# Reshaping a nanobody against a winged helix-turn-helix domain

The target is a winged helix-turn-helix domain-containing protein from Comamonadaceae, and the sequence shown may be only one domain of it. Proteins with this fold commonly bind DNA. The binder is a nanobody, a single antibody domain that reaches its target mostly through three loops, CDR1, CDR2 and CDR3.

Structures and outcomes here are computed, not measured: a model predicts each complex, and the effect of a mutation on binding is judged from how that model rates the interface. Whether any of these nanobodies really binds is unknown.

Target sequence: MIAPMQHSVSFLDALGHGMADKRIDILRQIGQGGSISQAARAVGVSYKAAWQALDTLTNLAGAPLVERVVGGVGGGGARLTPAGRQLLEAADAMRQM

Starting binder sequence: EVQLQASGGGFVQPGGSLRLSCAASGYTDDGFAMGWFRQAPGKEREFVSAISNGEDEFTYYADSVKGRFTISRDNSKNTVYLQMNSLRAEDTATYYCAPVMPRGGGTFYSVAGYWGQGTQVTVSS

Predicted complex (target, then binder):
């Protein structure tokens, strides 16, 4: 999808560079481990901070980034939505530079 | 799958109080919050309140209920409560609970994939 990629680049610009790294890392850890609580521990932030990061990212993206599933990736109950995956792909492409 | 059991509804006069309970069996610590929604006849279901999971307790309220409703959690009973004070006719609805995620802008959406039966709250003189 071309529009989500274009939206993702504008979204990352709006976040500012320093803060975007931690918020994107939280989202990445959710996608890998399937747990918001585990993602917070992996990034080294409080659960509240991880939740607030998700709220901020979702508000800026204008679409849900996380959904609940049974038996999801990594055995957890959380999974990225298509919008969440697109955001990570855009962020990873930028970091490879 | 989480099984959601909302209870505690009833008939009450304007200005009265009720406490709703939501027992969640099959709940796992995936980091989702628990929230309350309500639906009046002929209206869309709307977000009411949400509470975080675990010791980092934080809460959210729809503007229409701030100052009147208080959400709380008893982890030993795996139960979430909604204390509703100063009830108004506009609060009449079926109330539902569900695990939730942020939608952005201070509101939430259910991640349960289904709704339970809910509990009826009727505020009438």
């Amino acid at each position: 999808m071309i529009a989500p990629m274009q939206h993702s680049v504008s979204f990352l610009d709006a976040l500012g560079h320093g803060m975007a790294d931690k918020r994107i890392d939280i989202l990445r850890q959710i996608g890998q481990g399937g747990s918001i609580s585990q993602a917070a521990r992996a990034v080294g932030v409080s659960y509240k901070a991880a939740w607030q990061a998700l709220d901020t990212l979702t508000n800026l993206a204008g679409a849900p980034l996380v959904e609940r599933v049974v038996g999801g990736v990594g055995g957890g109950g959380a999974r990225l939505t298509p919008a969440g995956r697109q955001l990570l792909e855009a962020a990873d492409a930028m970091r490879q530079m | 799958e989480v099984q959601l059991q909302a209870s505690g509804g009833g008939f009450v006069q304007p200005g009265g109080s009720l406490r709703l309970s939501c027992a969640a069996s099959g709940y796992t610590d995936d980091g989702f919050a628990m929230g309350w929604f309500r639906q009046a006849p002929g209206k869309e279901r709307e977000f009411v309140s949400a509470i975080s999971n675990g010791e980092d307790e934080f809460t959210y309220y729809a503007d229409s209920v701030k100052g009147r409703f208080t959400i709380s959690r008893d982890n030993s009973k795996n139960t979430v409560y909604l204390q509703m004070n100063s009830l108004r006719a506009e609060d009449t609805a079926t109330y539902y609970c569900a695990p939730v995620m942020p939608r952005g802008g201070g509101t939430f959406y259910s991640v349960a994939g289904y709704w339970g039966q809910g509990t009826q709250v009727t505020v009438s003189s």

Both chains are numbered sequentially from their first residue, so the nanobody numbers do not follow an antibody scheme.

## The site and the starting interface

The modelled site mixes ring, charge and exposed backbone. Target Trp51 sits on a helix with Tyr47 and Lys48 on one side and Asp55 and Asn59 further along. Beside this helix lie Ile36, the strand residues Val66 and Arg68, and a loop containing Pro64 and Gly77.

In the starting nanobody, Ala33 of CDR1, Phe58 of CDR2 and Met101, Pro102 and Phe108 of CDR3 all pack against target Trp51. Asp56 uses its side chain to hydrogen-bond to the backbone of target Tyr47 and Lys48. Tyr109 rests on Pro64 and hydrogen-bonds to the backbone of Val66, while Glu1 forms a salt bridge with Arg68. This nanobody is the first running best. Each mutant below is compared with the running best of its moment, and replaces it only if predicted to bind better.

## G104D/F108Y

Is binding to the target predicted to be diminished in the G104D/F108Y mutant?

Yes, diminished, so the running best stays. Both mutations are in CDR3. Gly104 lightly touches target Asp55, Thr58 and Asn59, and Phe108 packs on Trp51. The model does not place the mutant reliably, so its new contacts cannot be read. One possible reason is that Asp104 brings a negative charge close to target Asp55, which is also negative. The two mutations are not separated.

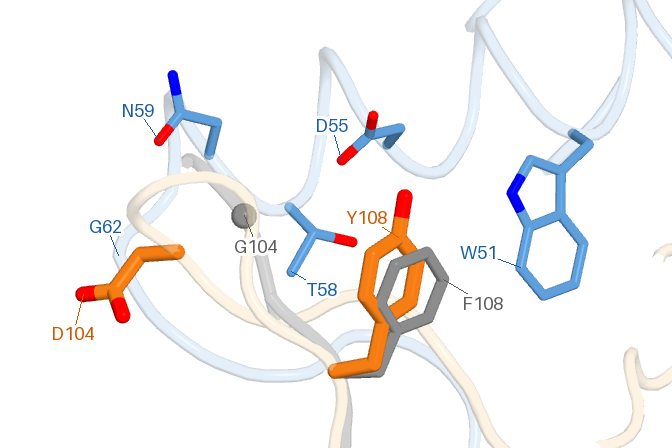
Close-up of G104D and F108Y near target Trp51, Asp55, Thr58, Asn59 and Gly62, with the old side chains gray, the new ones orange and the target residues blue. In every panel, a dashed line is a polar contact in that particular model; some don't hold up in repeat predictions, and the text doesn't count them.

## D29S/D56N/F58I/V100I

Claim: the D29S/D56N/F58I/V100I mutant is predicted to be a better binder than the running best. Agree or disagree?

Disagree; the model expects it to bind worse, and it is set aside. In the running best, CDR2 does most of the work among these positions: Asp56 hydrogen-bonds to the backbone of target Tyr47 and Lys48, and Phe58 packs on Tyr47, Lys48 and Trp51. Asp29 and Val100 make only light contact. The mutant's own pose is too uncertain to interpret. Asn56 is polar but uncharged, so it may suit the neighborhood of positive Lys48 less well than Asp56 does. With four mutations together, that remains a guess.

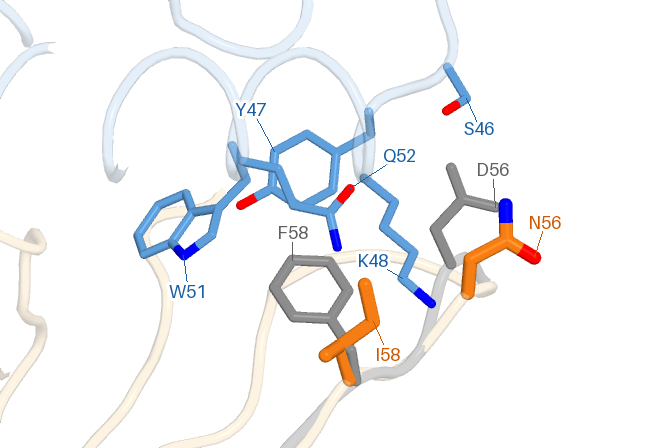
Close-up of F58I and D56N, with the mutant laid onto the earlier design's pose, near target Ser46, Tyr47, Lys48, Trp51 and Gln52.

## A33K/F58W

Does A33K/F58W strengthen or weaken the predicted complex with the target?

It weakens it, and the running best is kept. Ala33, in CDR1, is a small apolar residue packed on target Trp51. Phe58 covers the same ring from CDR2, along with Tyr47 and Lys48. No dependable arrangement of the mutant emerges. Lys33 would put a long, charged side chain where a small apolar one sits against an aromatic ring, a plausible source of trouble. Trp58 stays aromatic but is bulkier, and its share of the loss is unknown.

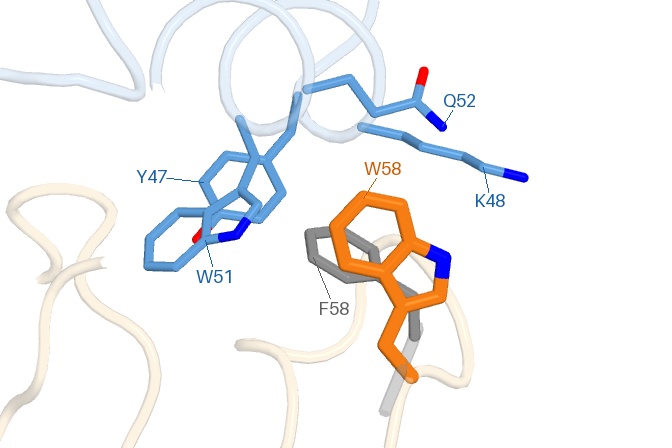
Close-up of F58W near target Tyr47, Lys48, Trp51 and Gln52.

## A33Y/G105T

Does the A33Y/G105T mutant outperform the running best in predicted binding?

No, it underperforms, and the starting nanobody remains the running best. Ala33 packs on target Trp51, while Gly105 in CDR3 hydrogen-bonds through its backbone to Asn59. Neither replacement can be located with confidence. Threonine adds a side chain where glycine has none, which may crowd the close approach to Asn59. Tyr33 is also much larger than alanine, so either mutation could contribute.

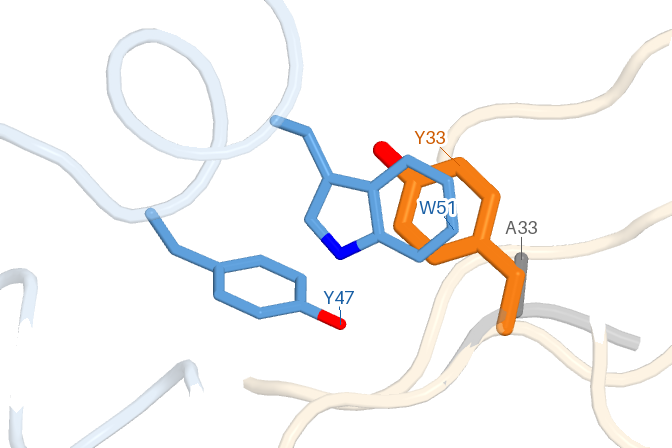
Close-up of A33Y near target Tyr47 and Trp51.

## F58N/M101L

Could I trouble you to assess whether F58N/M101L turns this nanobody into a better or a worse binder, as predicted?

A better binder, by a large margin, and it becomes the running best. The gain does not come from more packing at position 58: Phe58 covers target Tyr47, Lys48 and Trp51, whereas Asn58 only grazes Lys48, Trp51 and Gln52. In CDR3, Met101 packs on Ile36, Trp51 and Val66, while Leu101 settles on Val66 and Glu67.

Nearby, the backbone of Asp29 gains a hydrogen bond to Ser35, Ser52 now packs on Trp51, and Asn53 packs on Tyr47. Phe32 loses its contact with Ile36. The smaller Asn58 may leave more room for its CDR2 neighbors, but the two mutations are not tested apart.

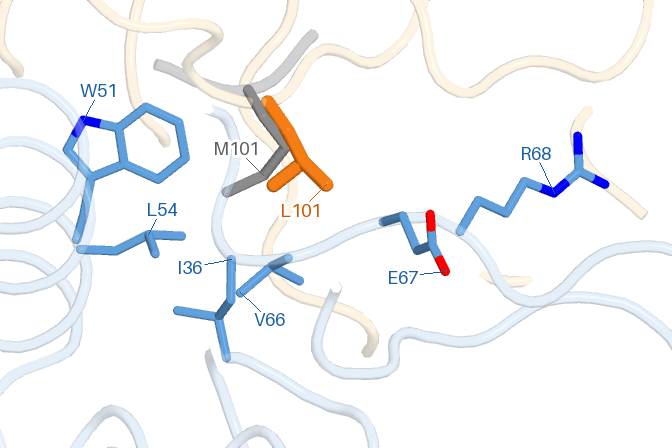
Close-up of M101L near target Ile36, Trp51, Leu54, Val66, Glu67 and Arg68.

## R103K/G106P

Is predicted binding to the target diminished in the R103K/G106P mutant?

Yes, and greatly; F58N/M101L is still the running best. Arg103 only skims target Thr58, Gly62, Ala63 and Pro64, and lysine would keep its positive charge. Gly106 has a more definite role, a backbone hydrogen bond to Asn59. The mutant's contacts are unresolved. Proline is rigid and less able than glycine to hydrogen-bond through its backbone, which makes G106P the likelier problem, though not a proven one.

## D29S/N58L/V100I/G104E

Claim: the D29S/N58L/V100I/G104E mutant is predicted to bind better than the running best. Agree or disagree?

Disagree; it is predicted to bind far worse, and it goes no further. In the running best, Asp29 has two links to the target: a backbone hydrogen bond to Ser35 and a salt bridge with Arg41. Asn58, Val100 and Gly104 make only light contacts. The model gives no trustworthy position for the replacements. Ser29 has no charge with which to keep the salt bridge, which may explain part of the loss. The other three mutations could matter as much.

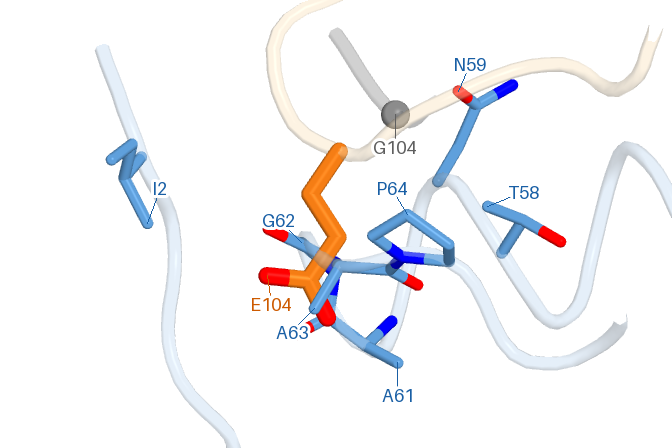
Close-up of G104E, with the mutant laid onto the earlier design's pose, near target Ile2, Thr58, Asn59, Ala61, Gly62, Ala63 and Pro64.

## N53D/N58F

Does N53D/N58F strengthen or weaken the modelled complex?

It weakens it greatly, so the running best keeps Asn at both positions. This time the new contacts are readable. Phe58, the residue of the starting nanobody, again packs on target Lys48 and Trp51. Val2 gains packing on Arg68, Phe32 on Gly77 and Leu101 on Trp51.

Against that, Asp53 barely meets Tyr47, which Asn53 packs against. Ser52 leaves Trp51, the backbone of Asp56 loses its hydrogen bond to Lys48, and Tyr60 loses one to Trp51. Perhaps the added apolar contact does not repay the lost polar ones. The lesson is that more packing need not mean a better predicted interface.

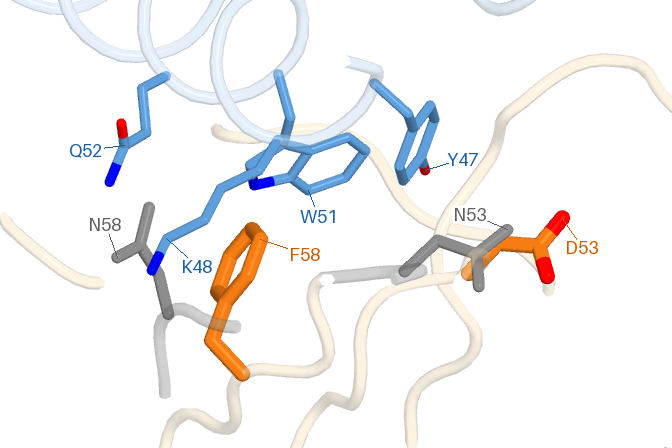
Close-up of N58F and N53D near target Tyr47, Lys48, Trp51 and Gln52.

## G31D/P102K/G104K/G105R

Does the G31D/P102K/G104K/G105R mutant outperform the running best in the predictions?

No, it underperforms badly, and nothing is carried forward. Pro102 packs on target Trp51, Leu54, Asp55 and Thr58. Gly31 and Gly105 hydrogen-bond through their backbones to Tyr47 and Asn59, and Gly104 brushes Thr58 and Asn59. No replacement is placed with confidence. Lys102 would exchange a compact apolar ring for a flexible charged chain, a doubtful fit against Trp51 and Leu54. Four mutations at once leave the blame undivided.

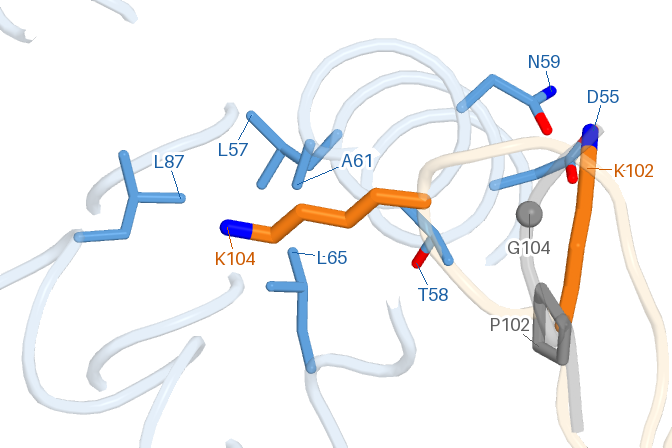
Close-up of P102K and G104K, with the mutant laid onto the earlier design's pose, near target Asp55, Leu57, Thr58, Asn59, Ala61, Leu65 and Leu87.

## D29Q/Y109L

Could I trouble you to assess whether D29Q/Y109L is predicted to give a better or a worse binder?

A worse binder, by a wide margin; the running best does not change. Tyr109 does two jobs in CDR3: it packs on target Pro64, and its side chain hydrogen-bonds to the backbone of Val66. Asp29 contributes its backbone hydrogen bond to Ser35 and its salt bridge with Arg41. The mutant's pose is unclear. Leucine could still pack, but its side chain cannot hydrogen-bond, so the link to Val66 would probably go. Gln29, being neutral, may also cost the salt bridge.

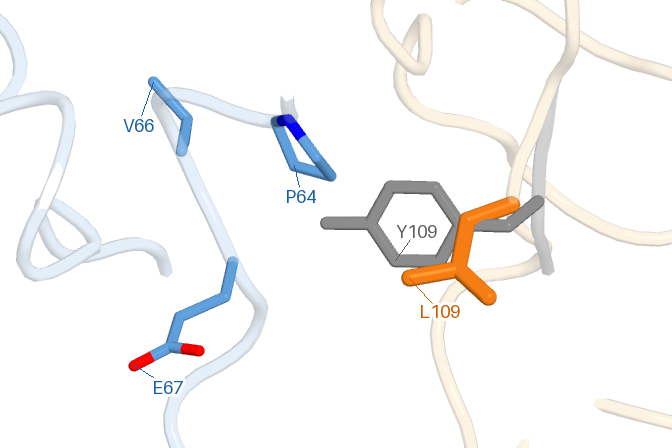
Close-up of Y109L, with the mutant laid onto the earlier design's pose, near target Pro64, Val66 and Glu67.

## L101W/G113Q

Is binding predicted to be diminished in the L101W/G113Q mutant?

Yes, severely, and Leu101 and Gly113 are retained. Leu101 packs on target Val66 and Glu67, and Gly113, near the end of CDR3, lightly touches Arg68. The model cannot settle the mutant's contacts. Tryptophan is far larger than leucine and may not fit the space beside Val66. Gln113 also adds bulk, without a charge to pair with Arg68, so the loss cannot be pinned on one position.

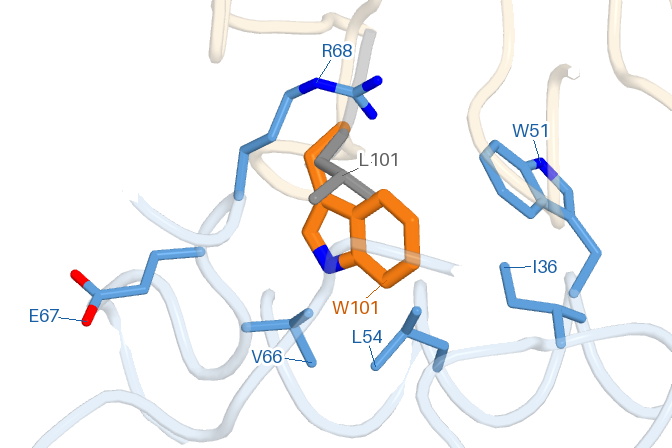
Close-up of L101W near target Ile36, Trp51, Leu54, Val66, Glu67 and Arg68.

## A33L/N53G/Y109R/G113D

Claim: the A33L/N53G/Y109R/G113D mutant is a better predicted binder than the running best. Agree or disagree?

Agree; it is predicted to bind better, and all four mutations enter the running best. Leu33 packs on target Tyr47 as well as Trp51, where Ala33 reaches only Trp51. Arg109 keeps both of Tyr109's contacts, the packing on Pro64 and the side-chain hydrogen bond to the backbone of Val66. Asp113 turns a light touch on Arg68 into a salt bridge, a natural pairing of opposite charges and a likely help.

Gly53 gives up Asn53's packing on Tyr47. Elsewhere, Val2 gains packing on Arg68, Asp30 on Gly77, and Gly31 a backbone hydrogen bond to Ser37. Asp29 and Asp56 lose backbone hydrogen bonds to Ser35 and Lys48, and Ser52 leaves Trp51. The gain belongs to the set, not to any one member.

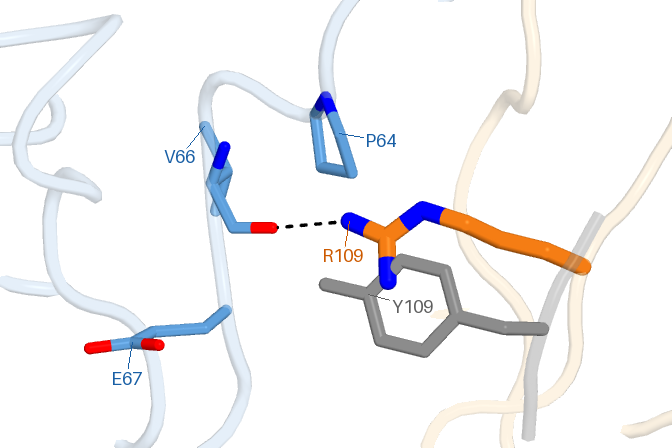
Close-up of Y109R near target Pro64, Val66 and Glu67.

## L33A/L101M

Does L33A/L101M strengthen or weaken the predicted complex with the target?

It weakens it greatly, so both leucines stay. The mutant restores the starting residues at these two positions. Ala33 packs on target Trp51 but no longer on Tyr47, as expected of a smaller side chain. Met101 regains Ile36 and Trp51, keeps Val66 and leaves Glu67.

Asn58 also gains packing on Lys48, but Asp30 loses its side-chain hydrogen bond to the backbone of Gly77, and Gly105 its backbone hydrogen bond to Asp55. The pair of leucines appears to matter, though their shares are unknown.

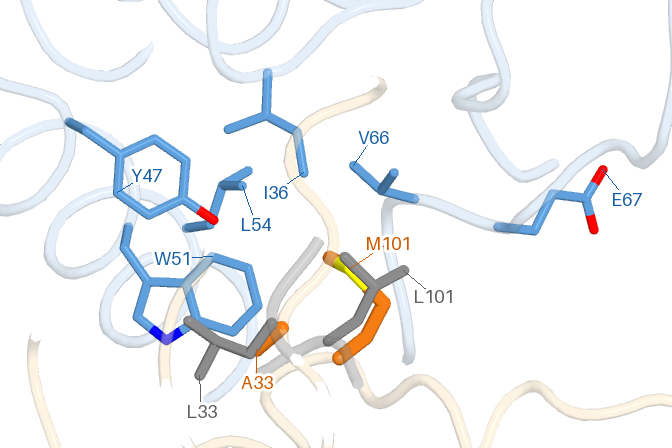
Close-up of L101M and L33A near target Ile36, Tyr47, Trp51, Leu54, Val66 and Glu67.

## S52D/P102H

Does the S52D/P102H mutant outperform the running best in predicted binding?

No, it falls far short and is dropped. Ser52 packs on target Tyr47, and Pro102 on Trp51, Leu54 and Asp55. Where the replacements would sit is not reliably predicted. Histidine lacks proline's compact, rigid, apolar shape, which may be what suits this patch. Asp52 changes a small neutral residue into a charged one, so it too could be responsible.

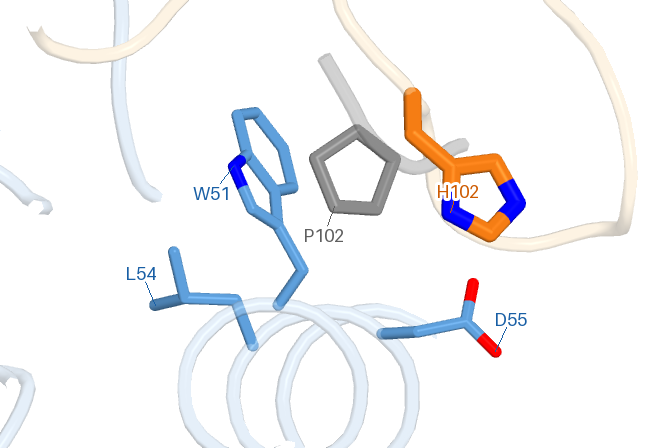
Close-up of P102H near target Trp51, Leu54 and Asp55.

## G31L/L33I/G106A/T107R

Could I trouble you to assess whether G31L/L33I/G106A/T107R is predicted to make a better or a worse binder?

A much worse binder, and the running best stands. Gly31 hydrogen-bonds through its backbone to target Ser37 and Tyr47, and Gly106 does the same to Asp55. Leu33 packs on Tyr47 and Trp51, and Thr107 only skims Asp55. The mutant has no dependable pose. Side chains added at the two glycines may crowd places where the backbone comes close to the target. Leu33 to isoleucine is a subtle change in shape, and its effect is hidden among the others.

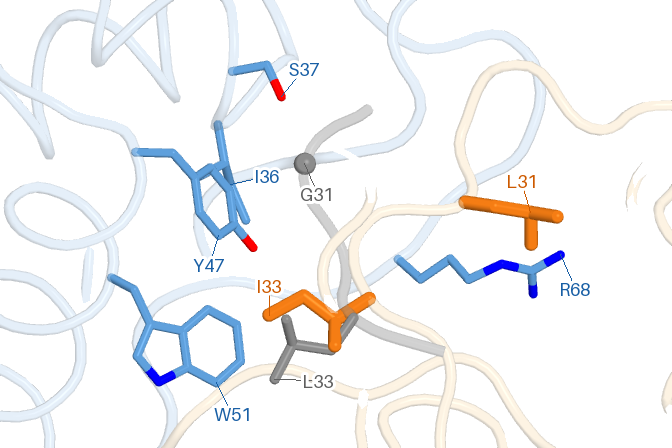
Close-up of G31L and L33I, with the mutant laid onto the earlier design's pose, near target Ile36, Ser37, Tyr47, Trp51 and Arg68.

## D56E/R103G

Is predicted binding diminished in the D56E/R103G mutant?

No; it is enhanced, and the mutant becomes the running best. In the previous running best, Asp56 has no steady contact with the target. Glu56 packs on target Tyr47 and hydrogen-bonds through its side chain to that residue's backbone. Glutamate keeps the negative charge on a longer side chain, which may be what lets it reach. At position 103, arginine and glycine both make only light contact with Asp55 and Thr58. The contacts therefore point to Glu56, but the two mutations are not tested separately.

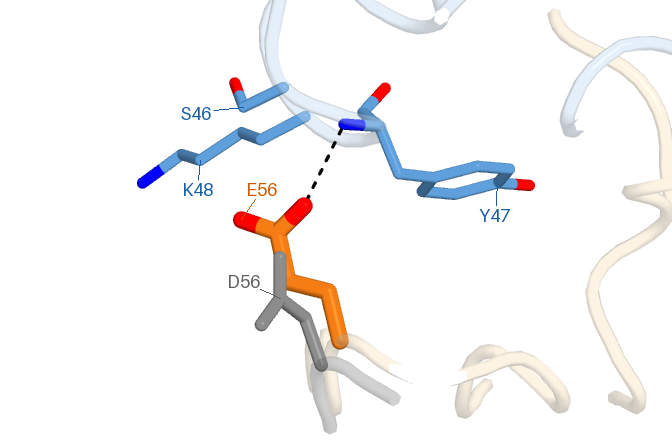
Close-up of D56E near target Ser46, Tyr47 and Lys48.

## P102A/G104E

Claim: the P102A/G104E mutant is predicted to bind better than the running best. Agree or disagree?

Disagree; it is predicted to bind far worse, and Pro102 and Gly104 remain. Pro102 packs on target Trp51, Leu54 and Asp55, while Gly104 hydrogen-bonds to Asp55 through its backbone. The mutant's interface cannot be read with confidence. Glu104 would set a negative charge near negative Asp55, a likely conflict. Ala102 is apolar like proline but smaller and less rigid, and may add to the loss.

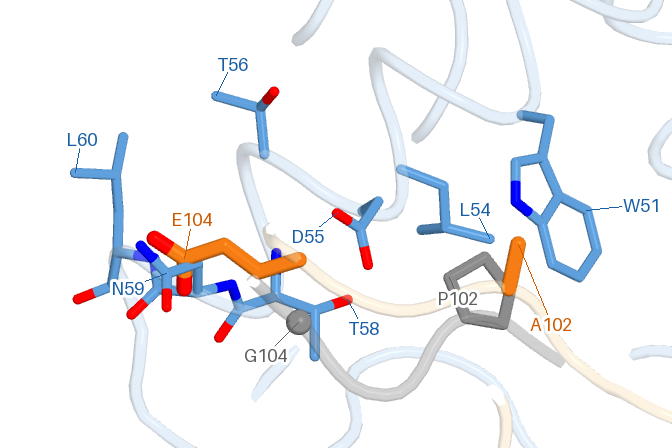
Close-up of P102A and G104E, with the mutant laid onto the earlier design's pose, near target Trp51, Leu54, Asp55, Thr56, Thr58, Asn59 and Leu60.

## D30L/P99D

Does D30L/P99D strengthen or weaken the modelled complex with the target?

It weakens it, and the running best is unchanged. Asp30 shares a backbone-to-backbone hydrogen bond with target Ile36, packs on Gly76 and Gly77, and uses its side chain to hydrogen-bond to the backbone of Gly77. Leu30 keeps only the packing on Gly77; its side chain cannot hydrogen-bond, which probably hurts.

Asp99 exchanges Pro99's packing on Arg68 for a salt bridge with it, yet the prediction still falls. Phe32 also leaves Gly77, and Leu101 leaves Glu67. An extra salt bridge is evidently not enough to offset the rest.

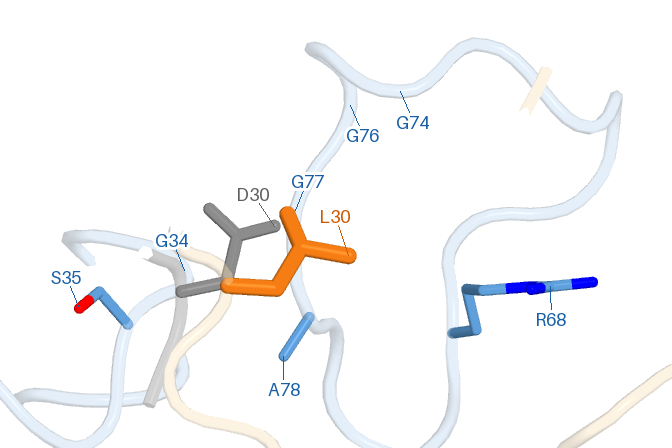
Close-up of D30L near target Gly34, Ser35, Arg68, Gly74, Gly76, Gly77 and Ala78.

## G103E/D113E

Does the G103E/D113E mutant outperform the running best in the predictions?

No, it underperforms by a large margin. Asp113 holds a salt bridge with target Arg68, and Gly103 lightly touches Asp55 and Thr58. The model finds no reliable placement for either glutamate. Glu103 would bring a negative charge toward Asp55, which may repel it. Glu113 keeps the right charge on a longer side chain, and whether that length does harm cannot be told from this pair.

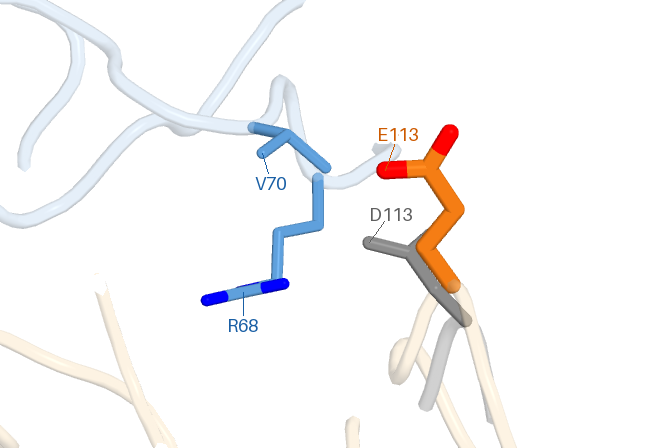
Close-up of D113E near target Arg68 and Val70.

## The best design

The overall best is the D56E/R103G mutant, built on the two earlier improvements. Relative to the start it carries A33L/N53G/D56E/F58N/M101L/R103G/Y109R/G113D, and it is predicted to bind far better. Its modelled interface is confident.

Final binder sequence: EVQLQASGGGFVQPGGSLRLSCAASGYTDDGFLMGWFRQAPGKEREFVSAISGGEEENTYYADSVKGRFTISRDNSKNTVYLQMNSLRAEDTATYYCAPVLPGGGGTFRSVADYWGQGTQVTVSS

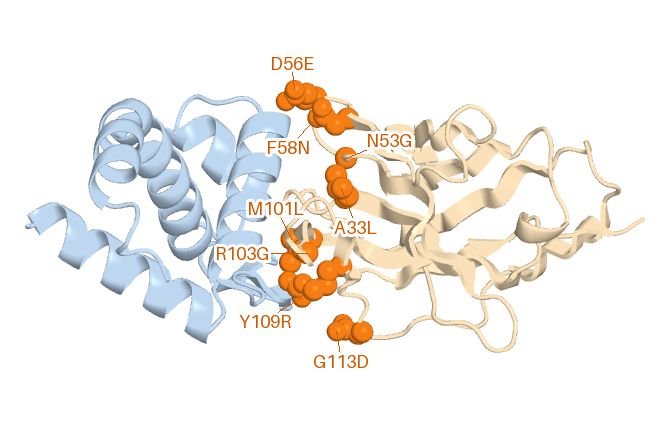
The whole final complex, with the target pale blue, the binder pale orange and the side chains that differ from the start shown as orange spheres.

## What this target wants from a binder

The predictions favor a binder that combines apolar packing on the helix with well-placed charges and close backbone contact. Almost every mutant changes several residues, so these are preferences of the model, not proven rules for single positions.

Around target Tyr47 and Trp51, binder position 33 favors leucine; lysine, tyrosine, isoleucine and alanine all appear in weaker mutants. Position 102 favors proline, and lysine, histidine and alanine each come with a large predicted loss. Position 101 favors leucine beside Val66 and Glu67 over methionine or tryptophan. At position 58, small polar asparagine does better than phenylalanine, tryptophan, isoleucine or leucine, a caution against filling every gap with apolar bulk.

Charge and hydrogen bonding matter at the edges. Position 56 favors glutamate, which reaches the backbone of Tyr47. Position 113 favors aspartate, paired with Arg68. Position 30 favors aspartate near Ile36 and Gly77. Position 109 wants a side chain that both packs on Pro64 and hydrogen-bonds to the backbone of Val66; tyrosine and arginine do so in the models, while leucine cannot make that bond.

Finally, the predictions favor leaving glycines 31, 104, 105 and 106 alone. Their backbones hydrogen-bond to the target in the final model or close to it, and every mutant that replaces one is predicted to be weaker. Negative charge near Asp55 looks especially risky.